Notebook: a 91-residue minibinder against methylated-DNA--protein-cysteine methyltransferase

The target is methylated-DNA--protein-cysteine methyltransferase from Pseudomonadota, possibly one domain of it.

Target sequence: MNQGYWDRFETALGTVSVAVDDRGRVTRVSFGVTTAAGGRAAQRCRPVCDQLREYFAGTRTSFDLVLDPSGTPFQQRVWRALADIPYGTVCGYGDLARRIGNSGAARAVGQANGANPLPIIIPCHRVIAANGSIGGYSSGLRIKRQLLALERIELAA

Starting binder, the first baseline: MRRPDFGRMSRRETRRVERELSRRARRMIERAARRGGRFDYDREFFLFTNYVLWKAPELKNLSPSFENFEEAVRIIYDDVFDRRFGPRARR

Computed backbone of the complex, before any changes:
Amino acid sequence: MNQGYWDRFETALGTVSVAVDDRGRVTRVSFGVTTAAGGRAAQRCRPVCDQLREYFAGTRTSFDLVLDPSGTPFQQRVWRALADIPYGTVCGYGDLARRIGNSGAARAVGQANGANPLPIIIPCHRVIAANGSIGGYSSGLRIKRQLLALERIELAA
Amino acid sequence: MRRPDFGRMSRRETRRVERELSRRARRMIERAARRGGRFDYDREFFLFTNYVLWKAPELKNLSPSFENFEEAVRIIYDDVFDRRFGPRARR
């Protein structure tokens, strides 16, 4: 049932890999080559790969995909809140914690943000430090800077 | 002036590729310039690099590394950029 099917494509940020389940729900996006047990299946992954290419081409600002990221109930709440951060905008970790009804949980929100299995689609790169600086990113700051630049977001030097 | 080097390609093939990609870079640079405001070199170079990867994936495959490929793309892009804006405008 959940064997997972994968594909990959090249970008100026390197290889992007995706995985979908047997119903086509998106279960993983990663930087680098990552496979899934059901095998490489371009047709099954085509909707997610096409939309990601459009995003990297600067022509797509939101995604129309069915997602199934695995995680705890707390992680799921954080990821749903991340999905509401509009293209071209940023949000602080504390603000995100307040949005999920737990203003004291900024550190835990940061951990859930870093555990996001669907980067780009669930926009964890749009979360920044309280002082307006870029903050951290699990795939490295070079990638985060490029994603913010693609969205025309300028941060303090 | 440096010439692009995509690895194992003939000089003739390299010149043909360079001309085609230069025409595309020119169109993309002009479109971005018409938008107004400050030209965002890093963003526009990123978009051009993606175009090359998808239109001509063999160029990346011929290159010994992504860094070699990206440098070759940058040589082409910078030549077009510099002709349009002057060599001191890159920032």
């Amino acid at each position: 049932m959940n064997q997972g099917y994968w594909d990959r494509f090249e970008t100026a940020l390197g290889t992007v890999s995706v995985a979908v389940d047997d119903r086509g729900r998106v279960t993983r996006v990663s930087f680098g080559v990552t496979t899934a047990a059901g095998g490489r299946a371009a047709q099954r992954c085509r909707p997610v790969c096409d939309q990601l290419r459009e995003y990297f081409a600067g022509t797509r600002t939101s995604f129309d995909l069915v997602l199934d990221p695995s995680g705890t109930p707390f992680q799921q709440r954080v990821w749903r809140a991340l999905a509401d951060i509009p293209y071209g905008t940023v949000c602080g970790y504390g603000d995100l914690a307040r949005r999920i009804g737990n203003s004291g949980a900024a550190r835990a929100v940061g951990q859930a943000n870093g555990a996001n299995p669907l980067p780009i689609i669930i926009p964890c790169h749009r979360v920044i430090a309280a002082n307006g600086s870029i903050g951290g990113y699990s795939s490295g700051l070079r990638i985060k800077r490029q994603l913010l630049a693609l969205e025309r977001i300028e941060l303090a030097a | 002036m440096r010439r692009p080097d995509f690895g194992r390609m003939s000089r003739r093939e390299t010149r043909r590729v360079e001309r085609e990609l230069s025409r595309r870079a020119r169109r993309m640079i002009e479109r971005a310039a018409r938008r107004g405001g400050r030209f965002d070199y890093d963003r526009e170079f990123f978009l051009f690099t993606n175009y090359v990867l998808w239109k001509a994936p063999e160029l990346k495959n011929l290159s010994p590394s992504f860094e070699n490929f990206e440098e070759a793309v940058r040589i082409i892009y910078d030549d077009v950029f510099d002709r349009r804006f002057g060599p001191r405008a890159r920032r």

Every structure and every verdict on binding below is computed; none comes from an experiment.

Round 1. The mutation is methionine in place of Phe46, on the binder's second helix. It scores level with the baseline, which stays as it is. Phe46 rests against the target's Ala12, Leu13, Phe56, Gln146 and Leu150; Met46 keeps only Leu13 and Leu150. Nearby, the binder's Arg43 gains contact with target Ala149, while its Trp54 loses touch with target Phe56. Methionine is also large and greasy, which may be why the model accepts the exchange.

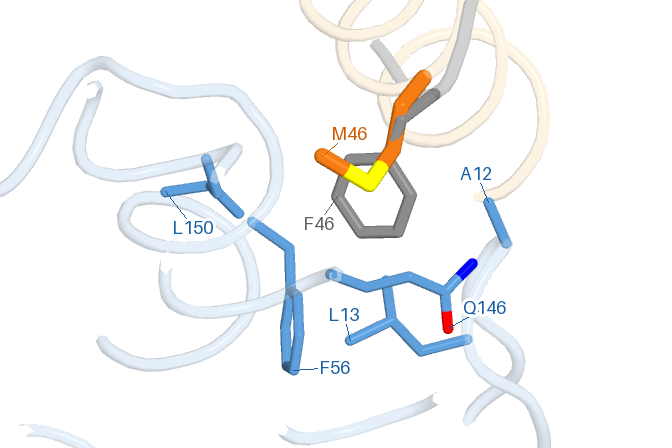
Close-up of methionine (orange) in place of Phe46 (gray), with target Ala12, Leu13, Phe56, Gln146 and Leu150 in blue. In every panel, a dashed line is a polar contact in that particular model; the text counts only contacts that most of the models share.

Round 2. The mutation is glutamate in place of Leu62, on the third helix. The new design is more likely to bind, by the model, and becomes the baseline. Neither side chain at 62 has a steady contact with the target, so any benefit is indirect. Elsewhere, the binder's Leu47 picks up target Gly58 and Leu150, and its Asn50 now touches target Phe56, while Trp54 gives up a hydrogen bond to the backbone of target Glu10 and its contact with Phe56. These mixed shifts don't explain the gain.

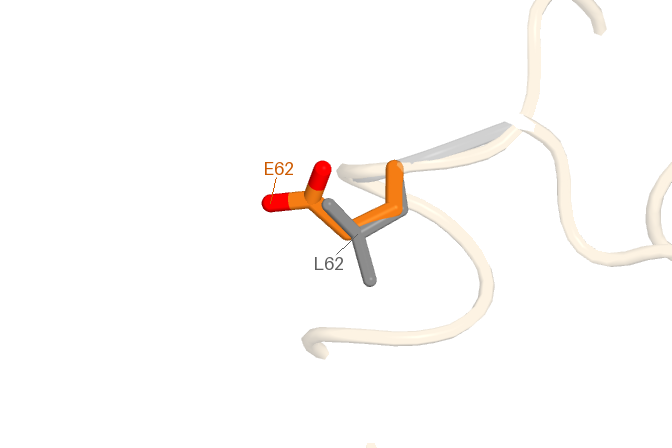
Close-up of glutamate in place of Leu62, the old binder laid onto the new pose, with no target residue close enough to be drawn.

Round 3. The mutation is isoleucine in place of Leu47, on the second helix. It ranks better than the baseline and replaces it. Leu47 sits against the target's Ala57, Gly58 and Leu150, and Ile47 touches the same residues. Both side chains are hydrophobic and equal in size, differing only in where they branch. That shape may suit this small nonpolar patch better, but the contacts themselves show no difference.

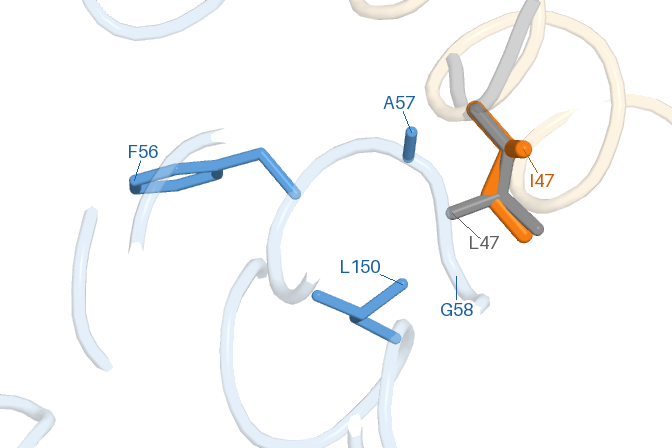
Close-up of isoleucine in place of Leu47, with target Phe56, Ala57, Gly58 and Leu150.

Round 4. The mutation is isoleucine in place of Phe46. It is predicted to be strongly damaging, and the baseline stands. Phe46 reaches target Ala12, Leu13, Phe56, Gln146 and Leu150, whereas Ile46 only grazes Ala12 and Leu13. Isoleucine is hydrophobic too, so greasiness alone seems not to be enough here; the likelier shortfall is size and reach, which the methionine of Round 1 partly kept.

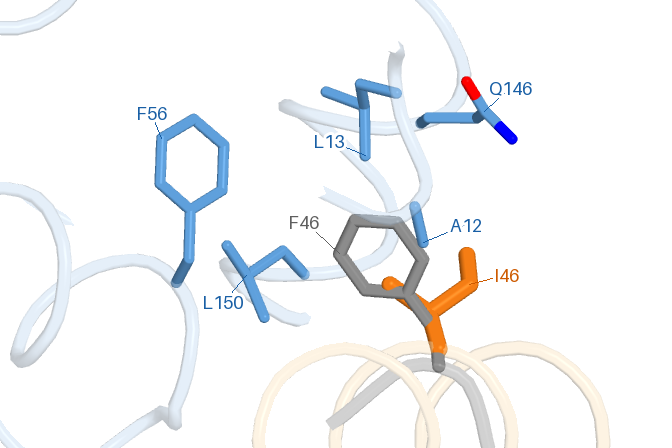
Close-up of isoleucine in place of Phe46, with target Ala12, Leu13, Phe56, Gln146 and Leu150.

Round 5. Three mutations go in together: leucine in place of Met9, proline in place of Ile47 and proline in place of Val80. Predicted affinity falls sharply, and the baseline is kept. Met9, in a loop, and Val80, on the fourth helix, have no steady target contact; Ile47 rests on target Ala57, Gly58 and Leu150. The model finds no reliable placement for the variant, so its contacts can't be compared. Proline tends to break helices, and two land in helices here, a probable cause, though the round doesn't separate them.

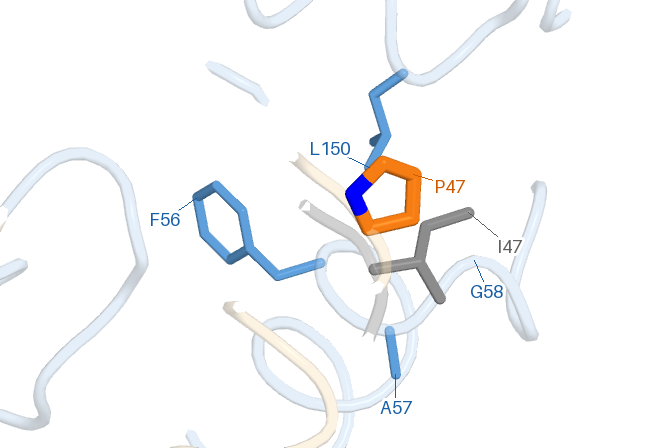
Close-up of proline in place of Ile47, with target Phe56, Ala57, Gly58 and Leu150.

Round 6. Three mutations again: asparagine in place of Arg8, arginine in place of Glu13 and tyrosine in place of Leu21. The trio scores above the baseline and is carried forward. Residue 8 lies in a loop, 13 and 21 on the first helix, and none has a steady target contact before or after. The interface therefore gives no reason for the gain, and nothing shows which of the three matters.

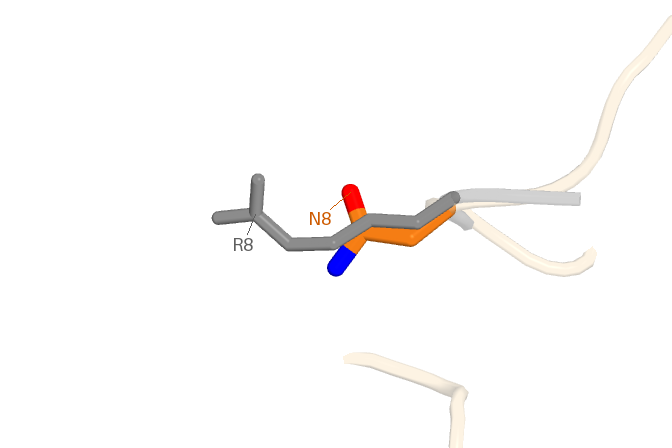
Close-up of asparagine in place of Arg8, with no target residue close enough to be drawn.

Round 7. The mutations are tyrosine in place of Phe46, valine in place of Trp54 and tyrosine in place of Pro64. The combination is far less likely to bind, by the model, and is dropped. In the baseline, Phe46 fills its place among target Ala12, Leu13, Phe56, Gln146 and Leu150, and Trp54 lies along target Arg53, Glu54 and Ala57; Pro64, in a loop, touches nothing steadily. The variant has no trustworthy pose. Valine is much smaller than tryptophan, so lost surface at 54 may contribute, but the added hydroxyl at 46 can't be ruled out.

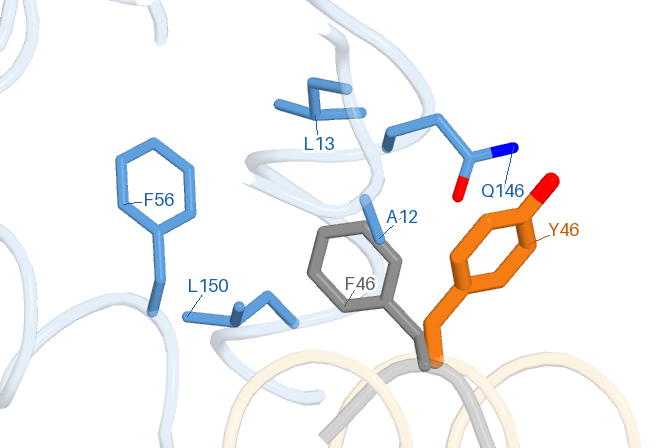
Close-up of tyrosine in place of Phe46, with target Ala12, Leu13, Phe56, Gln146 and Leu150.

Round 8. The mutations are lysine in place of Arg43, leucine in place of Glu44 and methionine in place of Phe46, all on the second helix. Together they rank far worse, and the baseline holds. Arg43 hydrogen-bonds to the backbone of target Ala149 and Leu150 and lies against Arg152; Glu44 forms a salt bridge with that same Arg152. Leucine has no charge to keep the salt bridge, one plausible loss. Methionine at 46 was tolerated alone in an earlier baseline, but with no dependable pose the blame can't be divided.

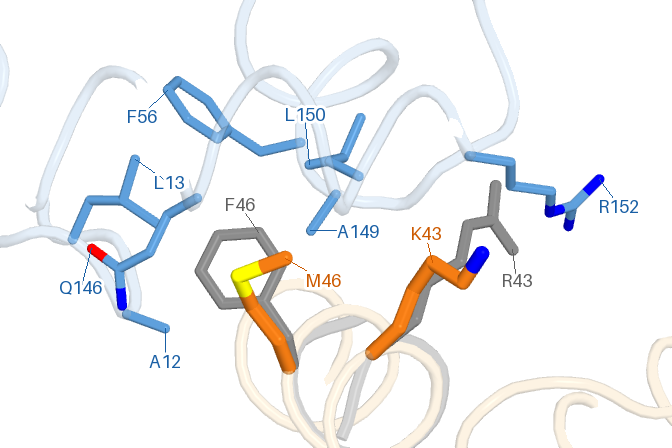
Close-up of methionine in place of Phe46 and lysine in place of Arg43, with target Ala12, Leu13, Phe56, Gln146, Ala149, Leu150 and Arg152.

Round 9. The mutation is glutamate in place of Arg43. It is predicted to be severely damaging, and the baseline remains. This may surprise, since Arg43 sits near a like charge, target Arg152. Glu43 still touches target Ala149 and Leu150, hydrogen-bonds to the backbone of Leu150 and gains a hydrogen bond to Gln146, but it loses the backbone of Ala149 and the contact with Arg152. Glutamate is shorter than arginine, and the lost reach may outweigh the relief of repulsion.

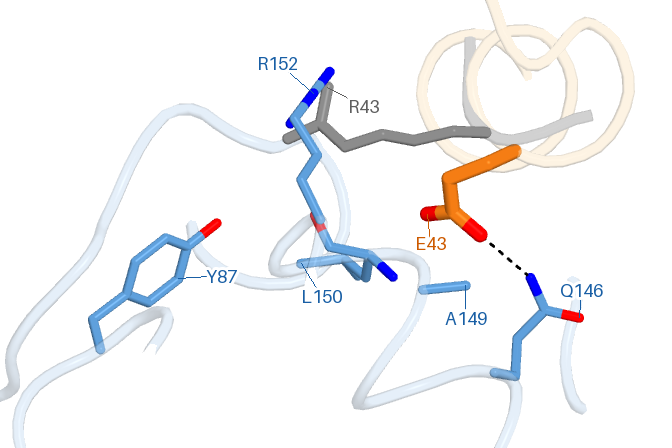
Close-up of glutamate in place of Arg43, with target Tyr87, Gln146, Ala149, Leu150 and Arg152.

Round 10. The mutations are alanine in place of Arg24, valine in place of Ile47 and aspartate in place of Asn68. The set scores about even with the baseline, which is retained. Arg24, on the first helix, and Asn68, on the fourth, have no steady target contact in either form. Val47 keeps target Ala57 and Gly58 but loses Leu150. Valine is slightly smaller yet still hydrophobic, which probably keeps the cost low.

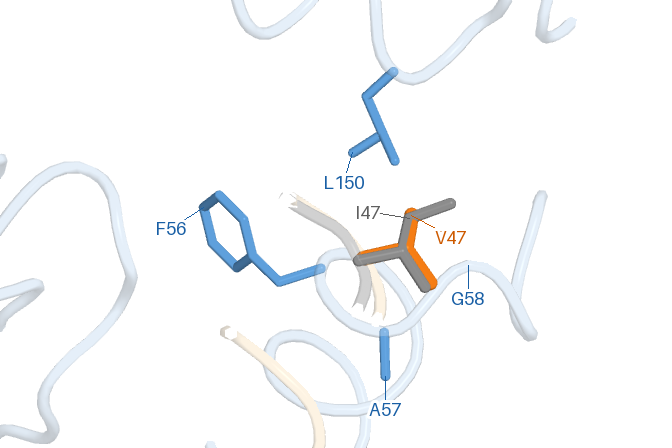
Close-up of valine in place of Ile47, with target Phe56, Ala57, Gly58 and Leu150.

Round 11. The mutation is aspartate in place of Tyr51, on the second helix. Predicted affinity decreases by a large margin, and the baseline is unchanged. Tyr51 only brushes target Ala57, and Asp51 has no steady contact at all. So slight a touch hardly accounts for so large a drop. Swapping a big aromatic ring for a small charged group may disturb the binder itself, but the contacts can't confirm it.

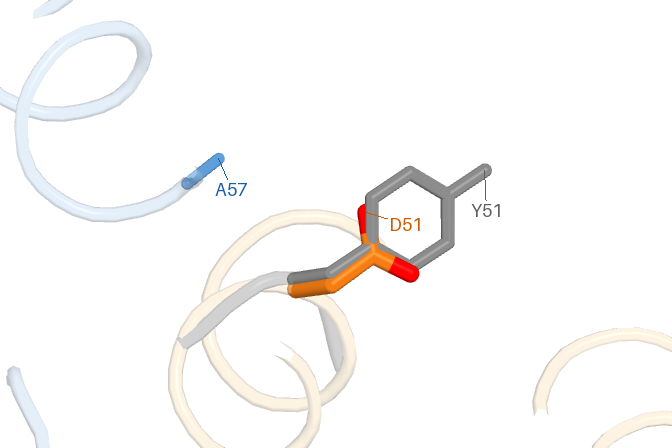
Close-up of aspartate in place of Tyr51, with target Ala57.

Round 12. The mutation is leucine in place of Phe66, on the fourth helix. It is predicted to be tolerated, neither better nor worse, and isn't adopted. Phe66 makes only a light touch on target Thr11 and Ala12, and Leu66 has no steady contact. With so little there to lose, an even result is unsurprising.

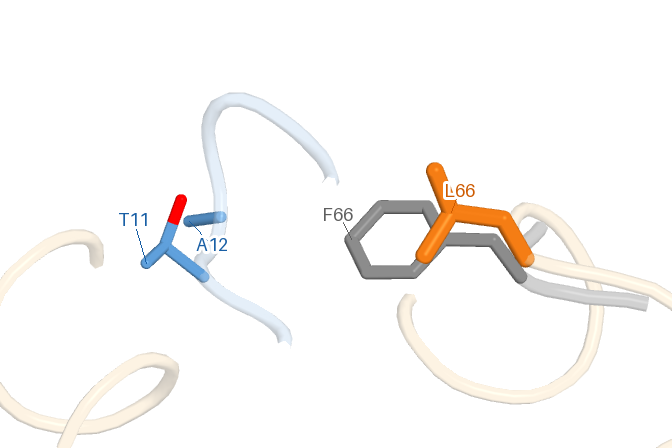
Close-up of leucine in place of Phe66, with target Thr11 and Ala12.

Round 13. The mutation is histidine in place of Phe66. It too ranks level with the baseline, which stays. The light touch on target Thr11 and Ala12 disappears again, while the binder's Lys60 gains a salt bridge with target Glu10. The new ion pair brings no predicted benefit overall, and position 66 seems to accept a more polar ring as readily as a greasy chain.

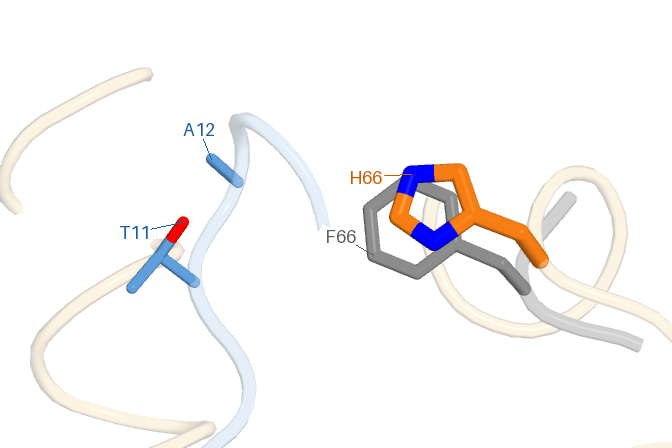
Close-up of histidine in place of Phe66, with target Thr11 and Ala12.

Round 14. The mutations are asparagine in place of Arg35, leucine in place of Arg43 and glutamine in place of Asn50. The trio scores far below the baseline and is set aside. Arg35, on the first helix, lies against target Arg152; Arg43 holds the backbone of Ala149 and Leu150; Asn50 hydrogen-bonds to the backbone of target Ala12 and Phe56. Leucine can't form side-chain hydrogen bonds, so losing those of Arg43 is a likely part of the damage. No clear pose emerges to show what the other two contribute.

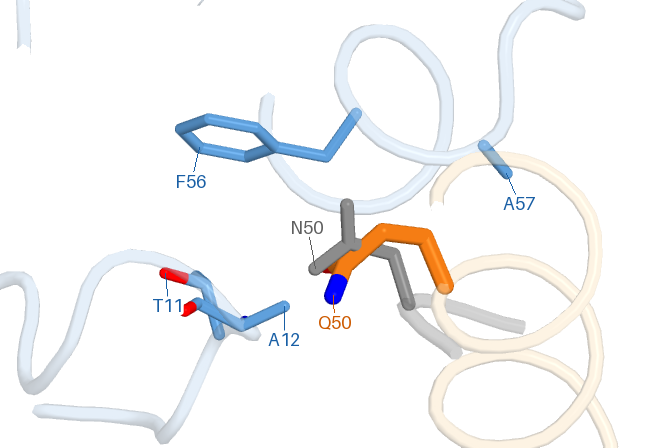
Close-up of glutamine in place of Asn50, with target Thr11, Ala12, Phe56 and Ala57.

Round 15. The mutations are glutamate in place of Arg43, tyrosine in place of Asn50 and valine in place of Tyr51. This design is much less likely to bind, by the model, and the baseline survives. Glutamate at 43 did comparable harm by itself in Round 9, so it may be enough to explain the result. Tyrosine at 50 would replace a small polar side chain that bonds to the backbone of target Ala12 and Phe56, but without a convincing pose its effect, like that of Val51, stays unknown.

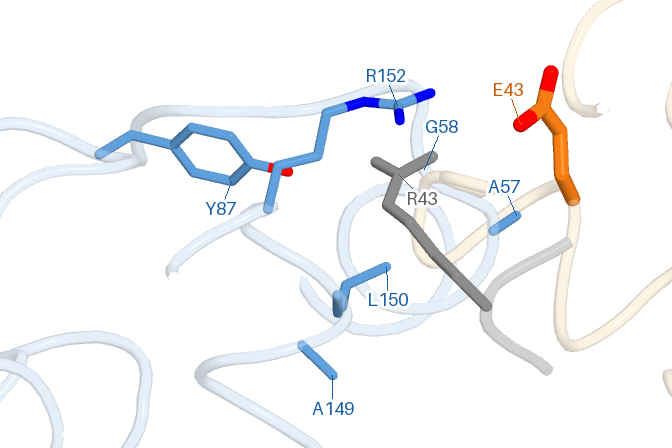
Close-up of glutamate in place of Arg43, the variant laid onto the earlier design's pose, with target Ala57, Gly58, Tyr87, Ala149, Leu150 and Arg152.

Round 16. The mutation is tryptophan in place of Arg35. It scores on a par with the baseline, which isn't replaced. Arg35 rests against target Arg152 despite their like charges; Trp35 keeps that contact and removes the repulsion. A broad aromatic ring can lie against an arginine, which may be why the swap costs nothing, but easing the charge clash earns no visible gain either.

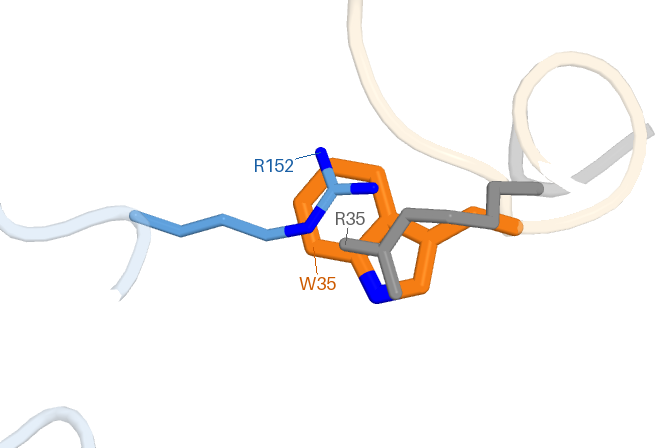
Close-up of tryptophan in place of Arg35, with target Arg152.

Round 17. The mutation is valine in place of Ile47, now alone. It makes no real difference to the ranking, and isoleucine stays. Val47 keeps target Ala57 but loses Gly58 and Leu150. As in Round 10, a slightly smaller hydrophobic side chain appears to be acceptable, even with fewer neighbors in reach.

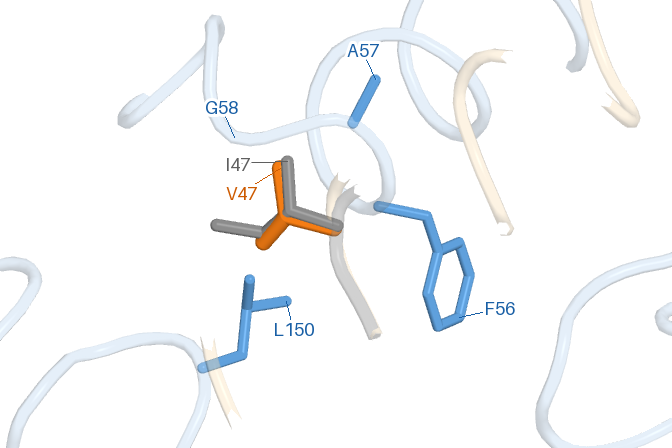
Close-up of valine in place of Ile47, with target Phe56, Ala57, Gly58 and Leu150.

The best design is therefore the baseline set in Round 6. It carries Asn8, Arg13, Tyr21, Ile47 and Glu62, and it is predicted to bind far better than the start, with a confidently modelled interface.

Final binder: MRRPDFGNMSRRRTRRVEREYSRRARRMIERAARRGGRFDYDREFFIFTNYVLWKAPELKNESPSFENFEEAVRIIYDDVFDRRFGPRARR

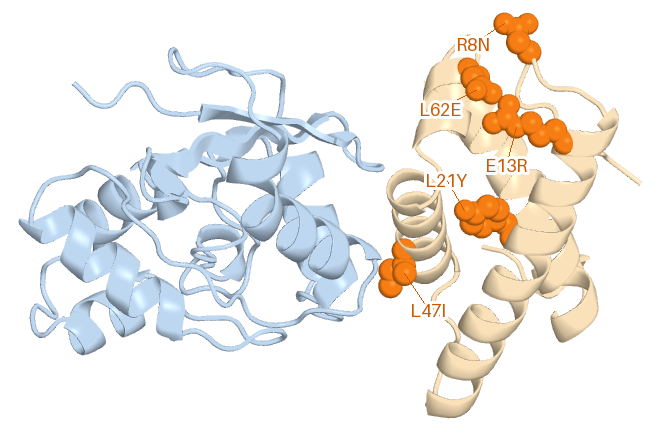
The whole final complex, target pale blue and binder pale orange, with the side chains that differ from the start as orange spheres.

What this target wants, as far as the predictions go, is a second helix that presents a large hydrophobic side chain, a well-placed arginine and a compact greasy residue. Position 46 meets target Ala12, Leu13, Phe56, Gln146 and Leu150: phenylalanine serves well, methionine held level in the starting design, and isoleucine fails badly. Tyrosine there was tried only in company. Position 43 favors arginine, which reaches the backbone of target Ala149 and Leu150 as well as Arg152. Glutamate is strongly disfavored, while lysine and leucine appeared only in losing combinations.

Position 47, against target Ala57, Gly58 and Leu150, favors isoleucine over leucine and accepts valine; proline is best avoided, though it was never tested alone. Tyr51 is worth keeping away from aspartate, even though its contact is slight. Glu44, Asn50 and Trp54 make sensible-looking contacts, but their replacements came only in groups, so their individual worth is unproven.

Positions 35 and 66 are more forgiving: tryptophan does as well as arginine at 35, and leucine or histidine as well as phenylalanine at 66. Finally, the predictions also favor glutamate at 62 and the trio at 8, 13 and 21, none of which steadily touches the target. Changes away from the interface can matter to the model, even when the contacts can't say why.